# Fitting an antibody Fv to the loops of ArsC2

A loop serine on the target, the arsenate-mycothiol transferase ArsC2, stands out at this site: the starting antibody hydrogen-bonds to it from both CDR-H1 and CDR-H3.

Target sequence: MAKIKVLFLCTGNSARSQMAEAFLKKYAGDKYDVYSAGIEPQEINPLTREVMQEIGIDLRDQYSKHVNVYMGKMHFGYLITVCSDAEEKCPSTFPGIGNRLHWFFEDPASFDVPENERLQKFRKIRDKIDQRIKKWLKKQVDNN

Starting Fv: VH: QVQLQESGPGLVKPSETLSLTCTVSGFIDKYRLYHWVRQAPGKGLEWLGVIAYDGIAYYNTPFTSRLTISVDTSKNQFSLKLSSVTAADTAVYYCARDTTDALKHWGQGTLVTVSS VL: EIVLTQSPDFQSVTPKEKVTITCRASQSVIETLHWYQQKPDQSPKLLIKHADILESGIPSRFSGSGSGTDFTLTINSLEAEDAATYYCQQSGRDPYTFGQGTKLEIK

All structures here are modeled, and every verdict on binding is a prediction drawn from them, not a measurement. Antibody residues are labeled heavy or light and numbered sequentially along each chain; unlabeled residues are the target's. Each candidate is compared with the parent sequence, the best design so far, and its edits are dropped unless noted.

## Light T32->E

Light T32 in CDR-L1 only grazes R100 and H102. In the model, the edit appears to impair binding severely. No reliable pose emerges, so contacts cannot explain why.

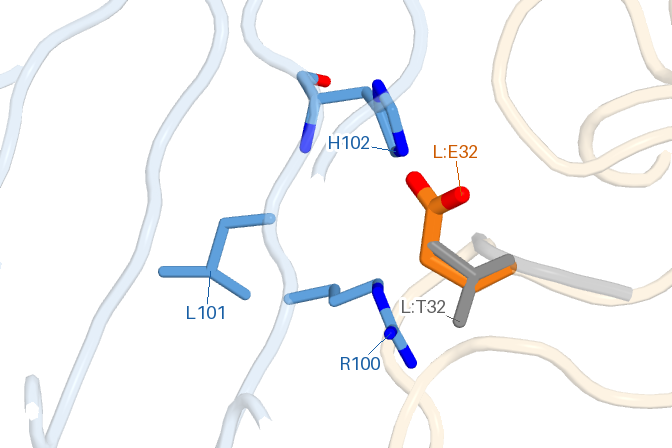
Light T32->E overlaid on the parent pose near R100, L101 and H102, with the old side chain gray, the new orange and target residues blue. Only one of the repeated predictions is pictured each time, with dashes for its possible hydrogen bonds; the text goes by what most predictions agree on, which may be fewer bonds.

## Light R93->L

Light R93 in CDR-L3 lies against G98 and N99, hydrogen-bonding to the latter. The edit sharply decreases predicted affinity. The complex cannot be placed confidently; possibly this spot needs a long, polar or positive side chain.

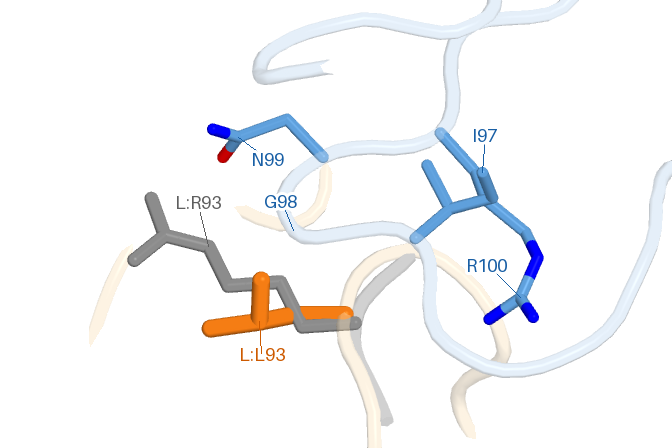
Light R93->L overlaid on the parent pose beside G98 and N99.

## Heavy D54->Q

Heavy D54 in CDR-H2 hardly reaches N68 and M71. The short version: likely better binding, and the edit joins the parent sequence. Glutamine hydrogen-bonds to N68 and rests against both residues, probably because it is long enough to bring a neutral amide within reach.

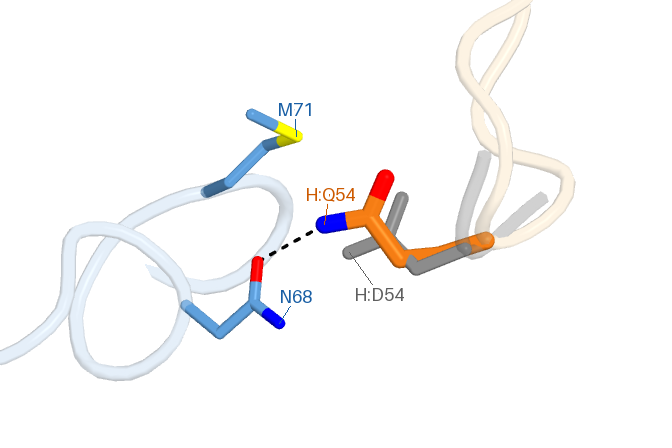
Heavy D54->Q beside N68 and M71.

## Heavy I56->D, heavy T100->H, light T32->S

Heavy I56 covers M71, G72 and P95, heavy T100 meets C90 and S92, and light T32 skims R100 and H102. Predicted engagement falls far below the parent's. Heavy H100 adds H102 and F104, and light S32 bonds to the R100 backbone, but heavy D56 only brushes P95. Charging a hydrophobic contact is a plausible cause, though not isolated.

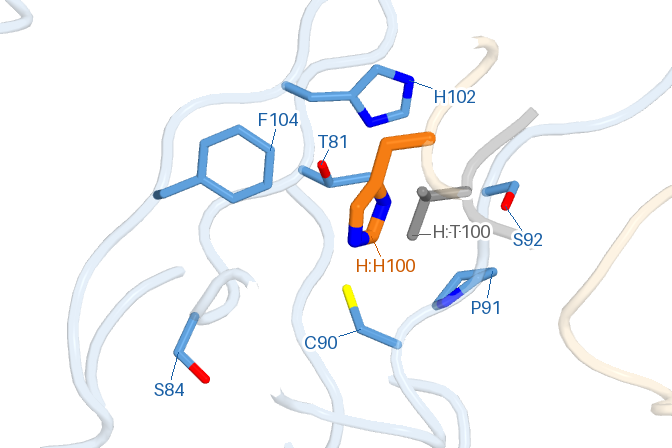
Heavy T100->H among C90, S92, H102 and F104.

## Heavy D98->Y, light I53->L, light G92->L

Heavy D98 hydrogen-bonds to S92, light I53 touches D85 and F104, and light G92 pairs backbones with R100. These edits appear to weaken modeled binding drastically. There is no dependable pose, though bulk replacing the aspartate or glycine could crowd their hydrogen bonds.

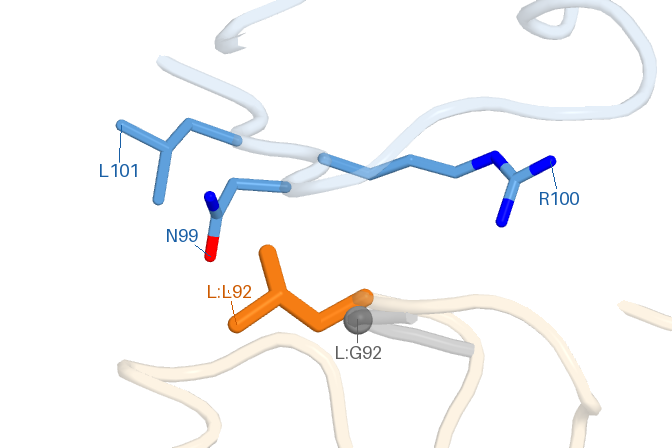
Light G92->L overlaid on the parent pose near N99, R100 and L101.

## Light I53->Y, light Y96->D

Light I53 sits against D85 and F104, and light Y96 against R100. The pair greatly decreases computed affinity. Light Y53 keeps only F104, while light D96 forms a salt bridge with R100. That bridge may not repay the lost packing and a loosened CDR-H1 hold on I39, E40 and S92.

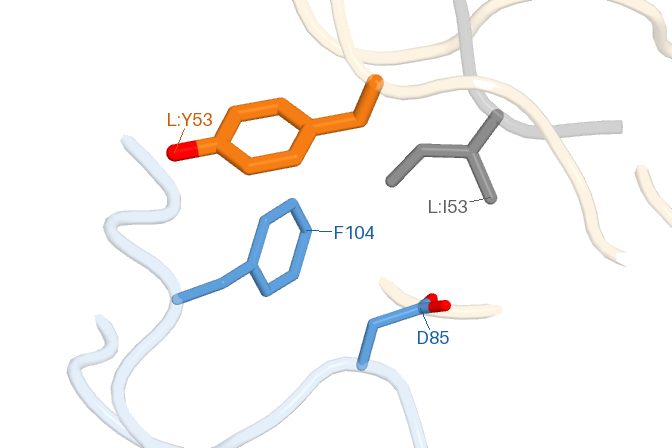
Light I53->Y beside D85 and F104.

## Heavy T99->F, light R93->K

Heavy T99 grazes S92, and light R93 hydrogen-bonds to N99. In short, better binding is predicted, and both edits carry forward. Heavy F99 lies against D85 and E88, while light K93 keeps the charge but loses the bond. The ring's added surface seems the likelier contributor, but neither edit is tested alone.

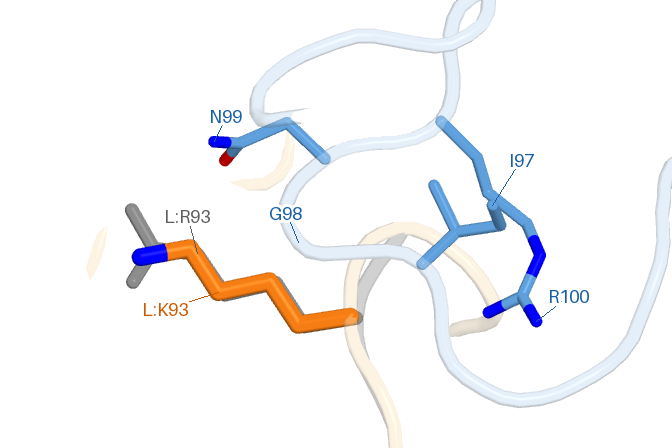
Light R93->K beside I97, G98, N99 and R100.

## Heavy Y31->M, heavy R32->T

Heavy Y31 nestles among I39, E40, K89 and P91 and bonds to E40 and S92; heavy R32 bonds to the C90 backbone. Expected engagement is greatly reduced. No trustworthy pose results, perhaps because CDR-H1 gives up an aromatic anchor and a hydrogen-bond donor together.

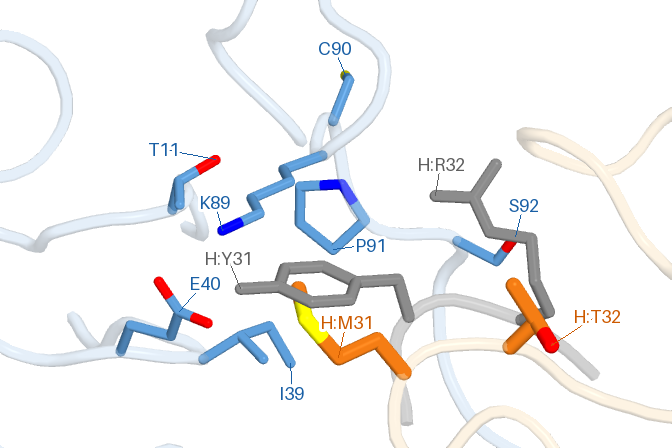
Heavy Y31->M and heavy R32->T overlaid on the parent pose near E40, C90 and P91.

## Heavy Q54->V, heavy D101->W

Heavy Q54 bonds to N68 and touches M71; heavy D101 bonds to T93 and H102 and pairs with R100's charge. The edits appear to impair predicted binding. Heavy V54 scarcely reaches its neighbors, and heavy W101 finds L79, T81, S92 and R100. The new packing seemingly cannot replace the original polar bonds.

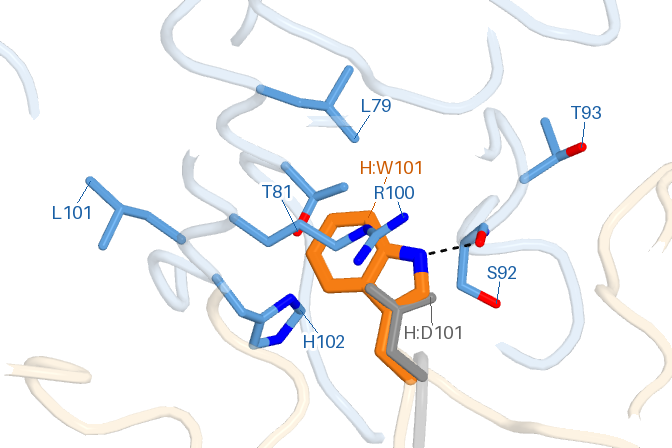
Heavy D101->W among L79, T81, S92 and R100.

## Heavy T100->H, light I53->W

Heavy T100 touches C90 and bonds through its backbone to S92; light I53 meets D85 and F104. Together the edits steeply decrease modeled affinity. Light W53 keeps the same partners, but heavy H100 bonds to the D85 backbone instead of S92, and heavy K30 loses its E40 salt bridge. The larger rings may shift the whole fit.

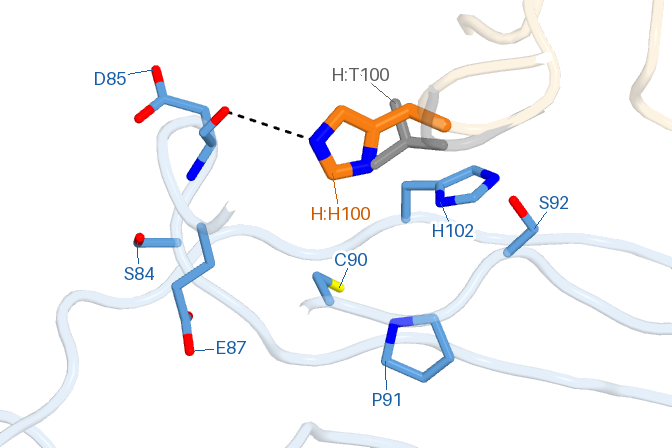
Heavy T100->H near D85, C90 and S92.

## Light S91->N

Light S91 makes only glancing contact with R100. The short prediction: likely worse binding. Asparagine also just skims R100, and the distant bond from heavy Y53 to N68 disappears. The local contacts offer no explanation.

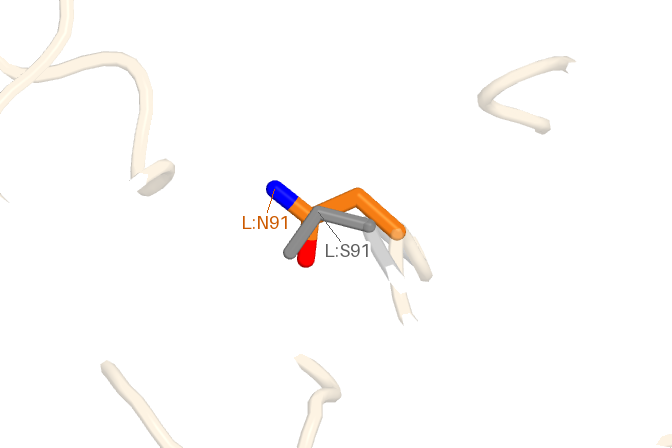
Light S91->N, with no target residue close enough to draw.

## Heavy Y31->F, heavy D98->L

Heavy Y31 bonds to E40 from its niche beside P91, and heavy D98 bonds to S92. Computed engagement is much lower than the parent's. Heavy F31 loses the E40 bond and the P91 contact, while heavy L98 bonds to S92 only through its backbone. This suggests that the hydroxyl, the carboxylate or both matter.

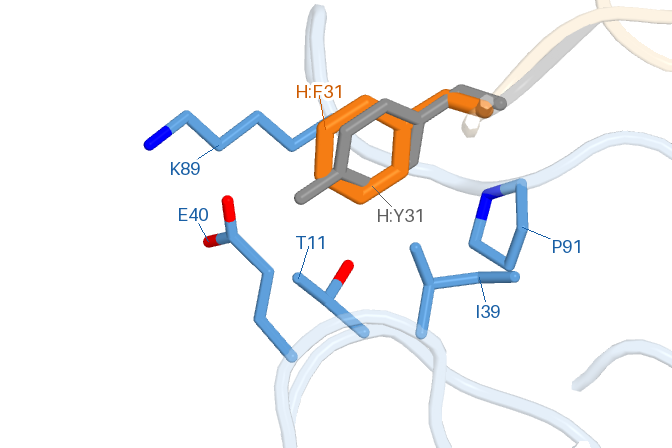
Heavy Y31->F among I39, E40, K89 and P91.

## Heavy Q54->D, light T32->E

Heavy Q54 engages N68 and M71, while light T32 brushes R100 and H102. The combination appears to harm modeled binding badly. Light E32 reaches L101 and the H102 backbone, but heavy D54 holds no lasting contact. That fits the earlier preference for glutamine, although either edit could contribute.

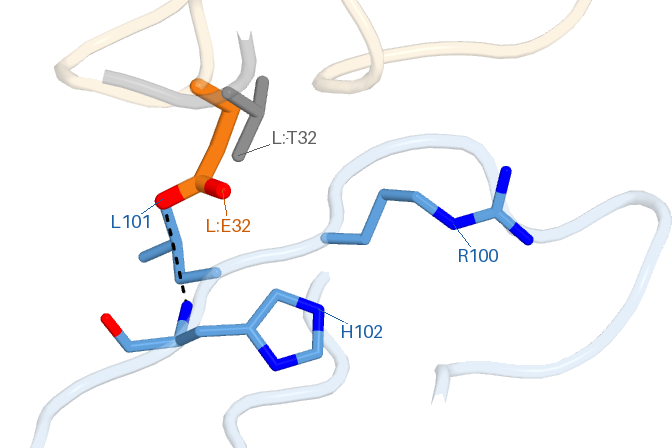
Light T32->E beside R100, L101 and H102.

## Light I30->S, light T32->E, light D94->E

Light I30 rests on L101, and light T32 skims R100 and H102. Light D94 bonds to the G96 and I97 backbones and forms a salt bridge with R100. The edits increase predicted affinity, and all enter the parent sequence.

Light S30 withdraws from L101 as light E32 moves against L101 and H102. Light E94 keeps the G96 bond and the salt bridge while adding packing against P95 and R100. Its extra length may help, and the serine may make room for light E32.

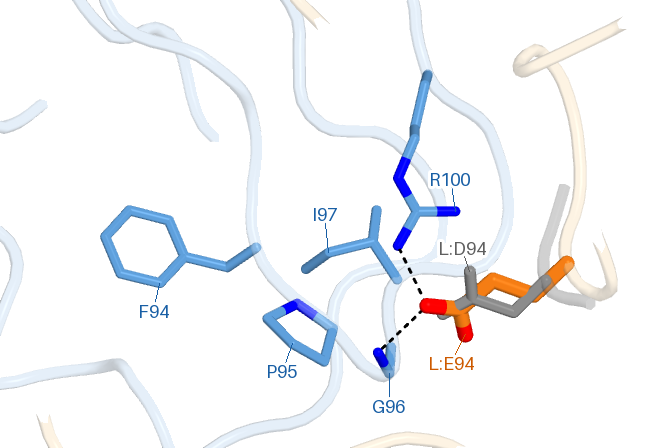
Light D94->E near P95, G96, I97 and R100.

## Heavy L33->E, light K93->S, light E94->Y

Heavy L33 lines S92 through P95, light K93 touches N99, and light E94 holds P95, G96 and R100. In brief, expect far worse binding. The model settles on no convincing pose; burying a charge near F94 and removing a partner for R100 are both suspects.

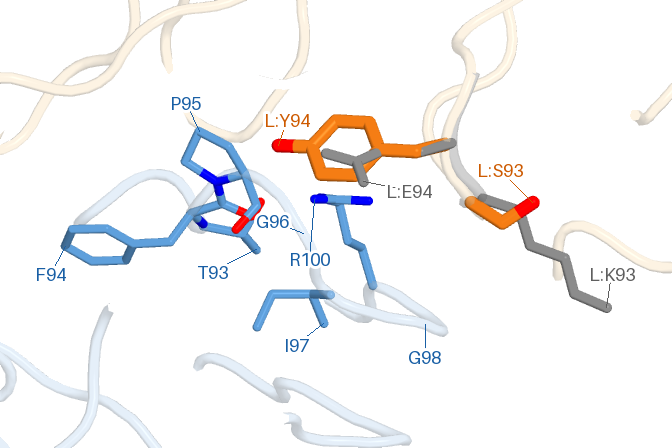
Light E94->Y and light K93->S overlaid on the parent pose near P95, G96 and R100.

## Heavy T100->A, heavy D101->T, light K93->R

Heavy T100 contacts C90, S92 and H102, heavy D101 bonds to T93 and H102, and light K93 meets N99. Predicted engagement drops sharply. Heavy A100 loses C90, heavy T101 touches S92 and H102 without hydrogen bonds, and light R93 makes little contact. The thinner CDR-H3 network is the likely cost.

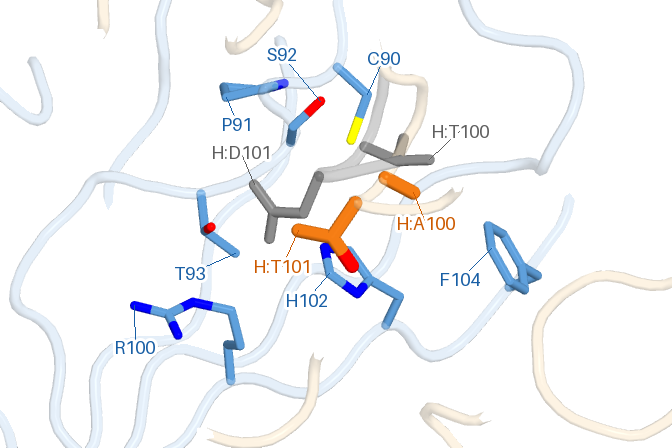
Heavy D101->T and heavy T100->A among C90, S92, T93 and H102.

## Light E32->T

Light E32 lies against L101 and H102 and bonds to the H102 backbone. The edit appears to leave predicted binding about the same, so the parent sequence keeps glutamate. Threonine only grazes these residues, which suggests that the earlier gain owes more to light S30, light E94 or both.

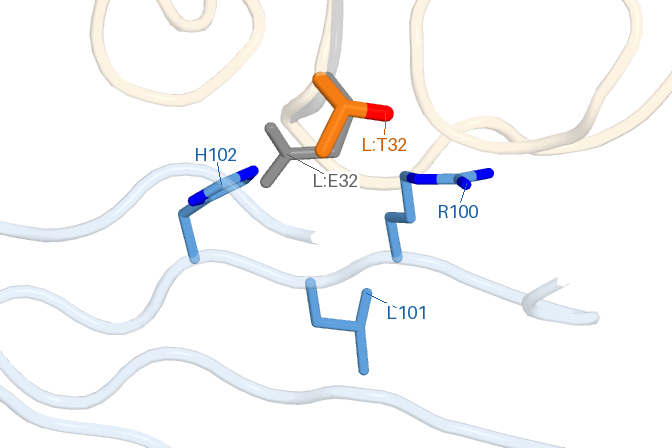
Light E32->T beside R100, L101 and H102.

## The resulting design and the target's preferences

The best design carries heavy D54->Q, heavy T99->F, light I30->S, light T32->E, light R93->K and light D94->E. Its interface is confidently modeled, and it is predicted to bind far better than the start.

Final Fv: VH: QVQLQESGPGLVKPSETLSLTCTVSGFIDKYRLYHWVRQAPGKGLEWLGVIAYQGIAYYNTPFTSRLTISVDTSKNQFSLKLSSVTAADTAVYYCARDFTDALKHWGQGTLVTVSS VL: EIVLTQSPDFQSVTPKEKVTITCRASQSVSEELHWYQQKPDQSPKLLIKHADILESGIPSRFSGSGSGTDFTLTINSLEAEDAATYYCQQSGKEPYTFGQGTKLEIK

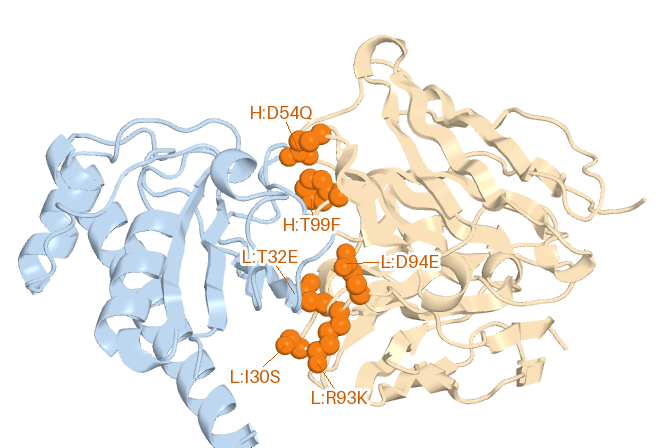
The final complex, with the target pale blue, the Fv pale orange and side chains that differ from the start as orange spheres.

The predictions favor a polar grip around S92: heavy Y31 with its hydroxyl available to E40, a compact heavy T100, and aspartates at heavy 98 and 101. Around F94 and P95 they favor hydrophobic side chains such as heavy L33 and heavy I56. Much of this rests on combined edits, so individual roles remain inferences.

Farther out, they favor glutamine at heavy 54 for N68, probably an aromatic at heavy 99, a long basic residue at light 93, and an acid at light 94 facing R100. Glutamate at light 32 depends on context, being costly at the start and roughly neutral at the end. The models discourage putting charges into the hydrophobic patch, adding bulk at light 92 or heavy 100, and trading established hydrogen bonds for extra packing.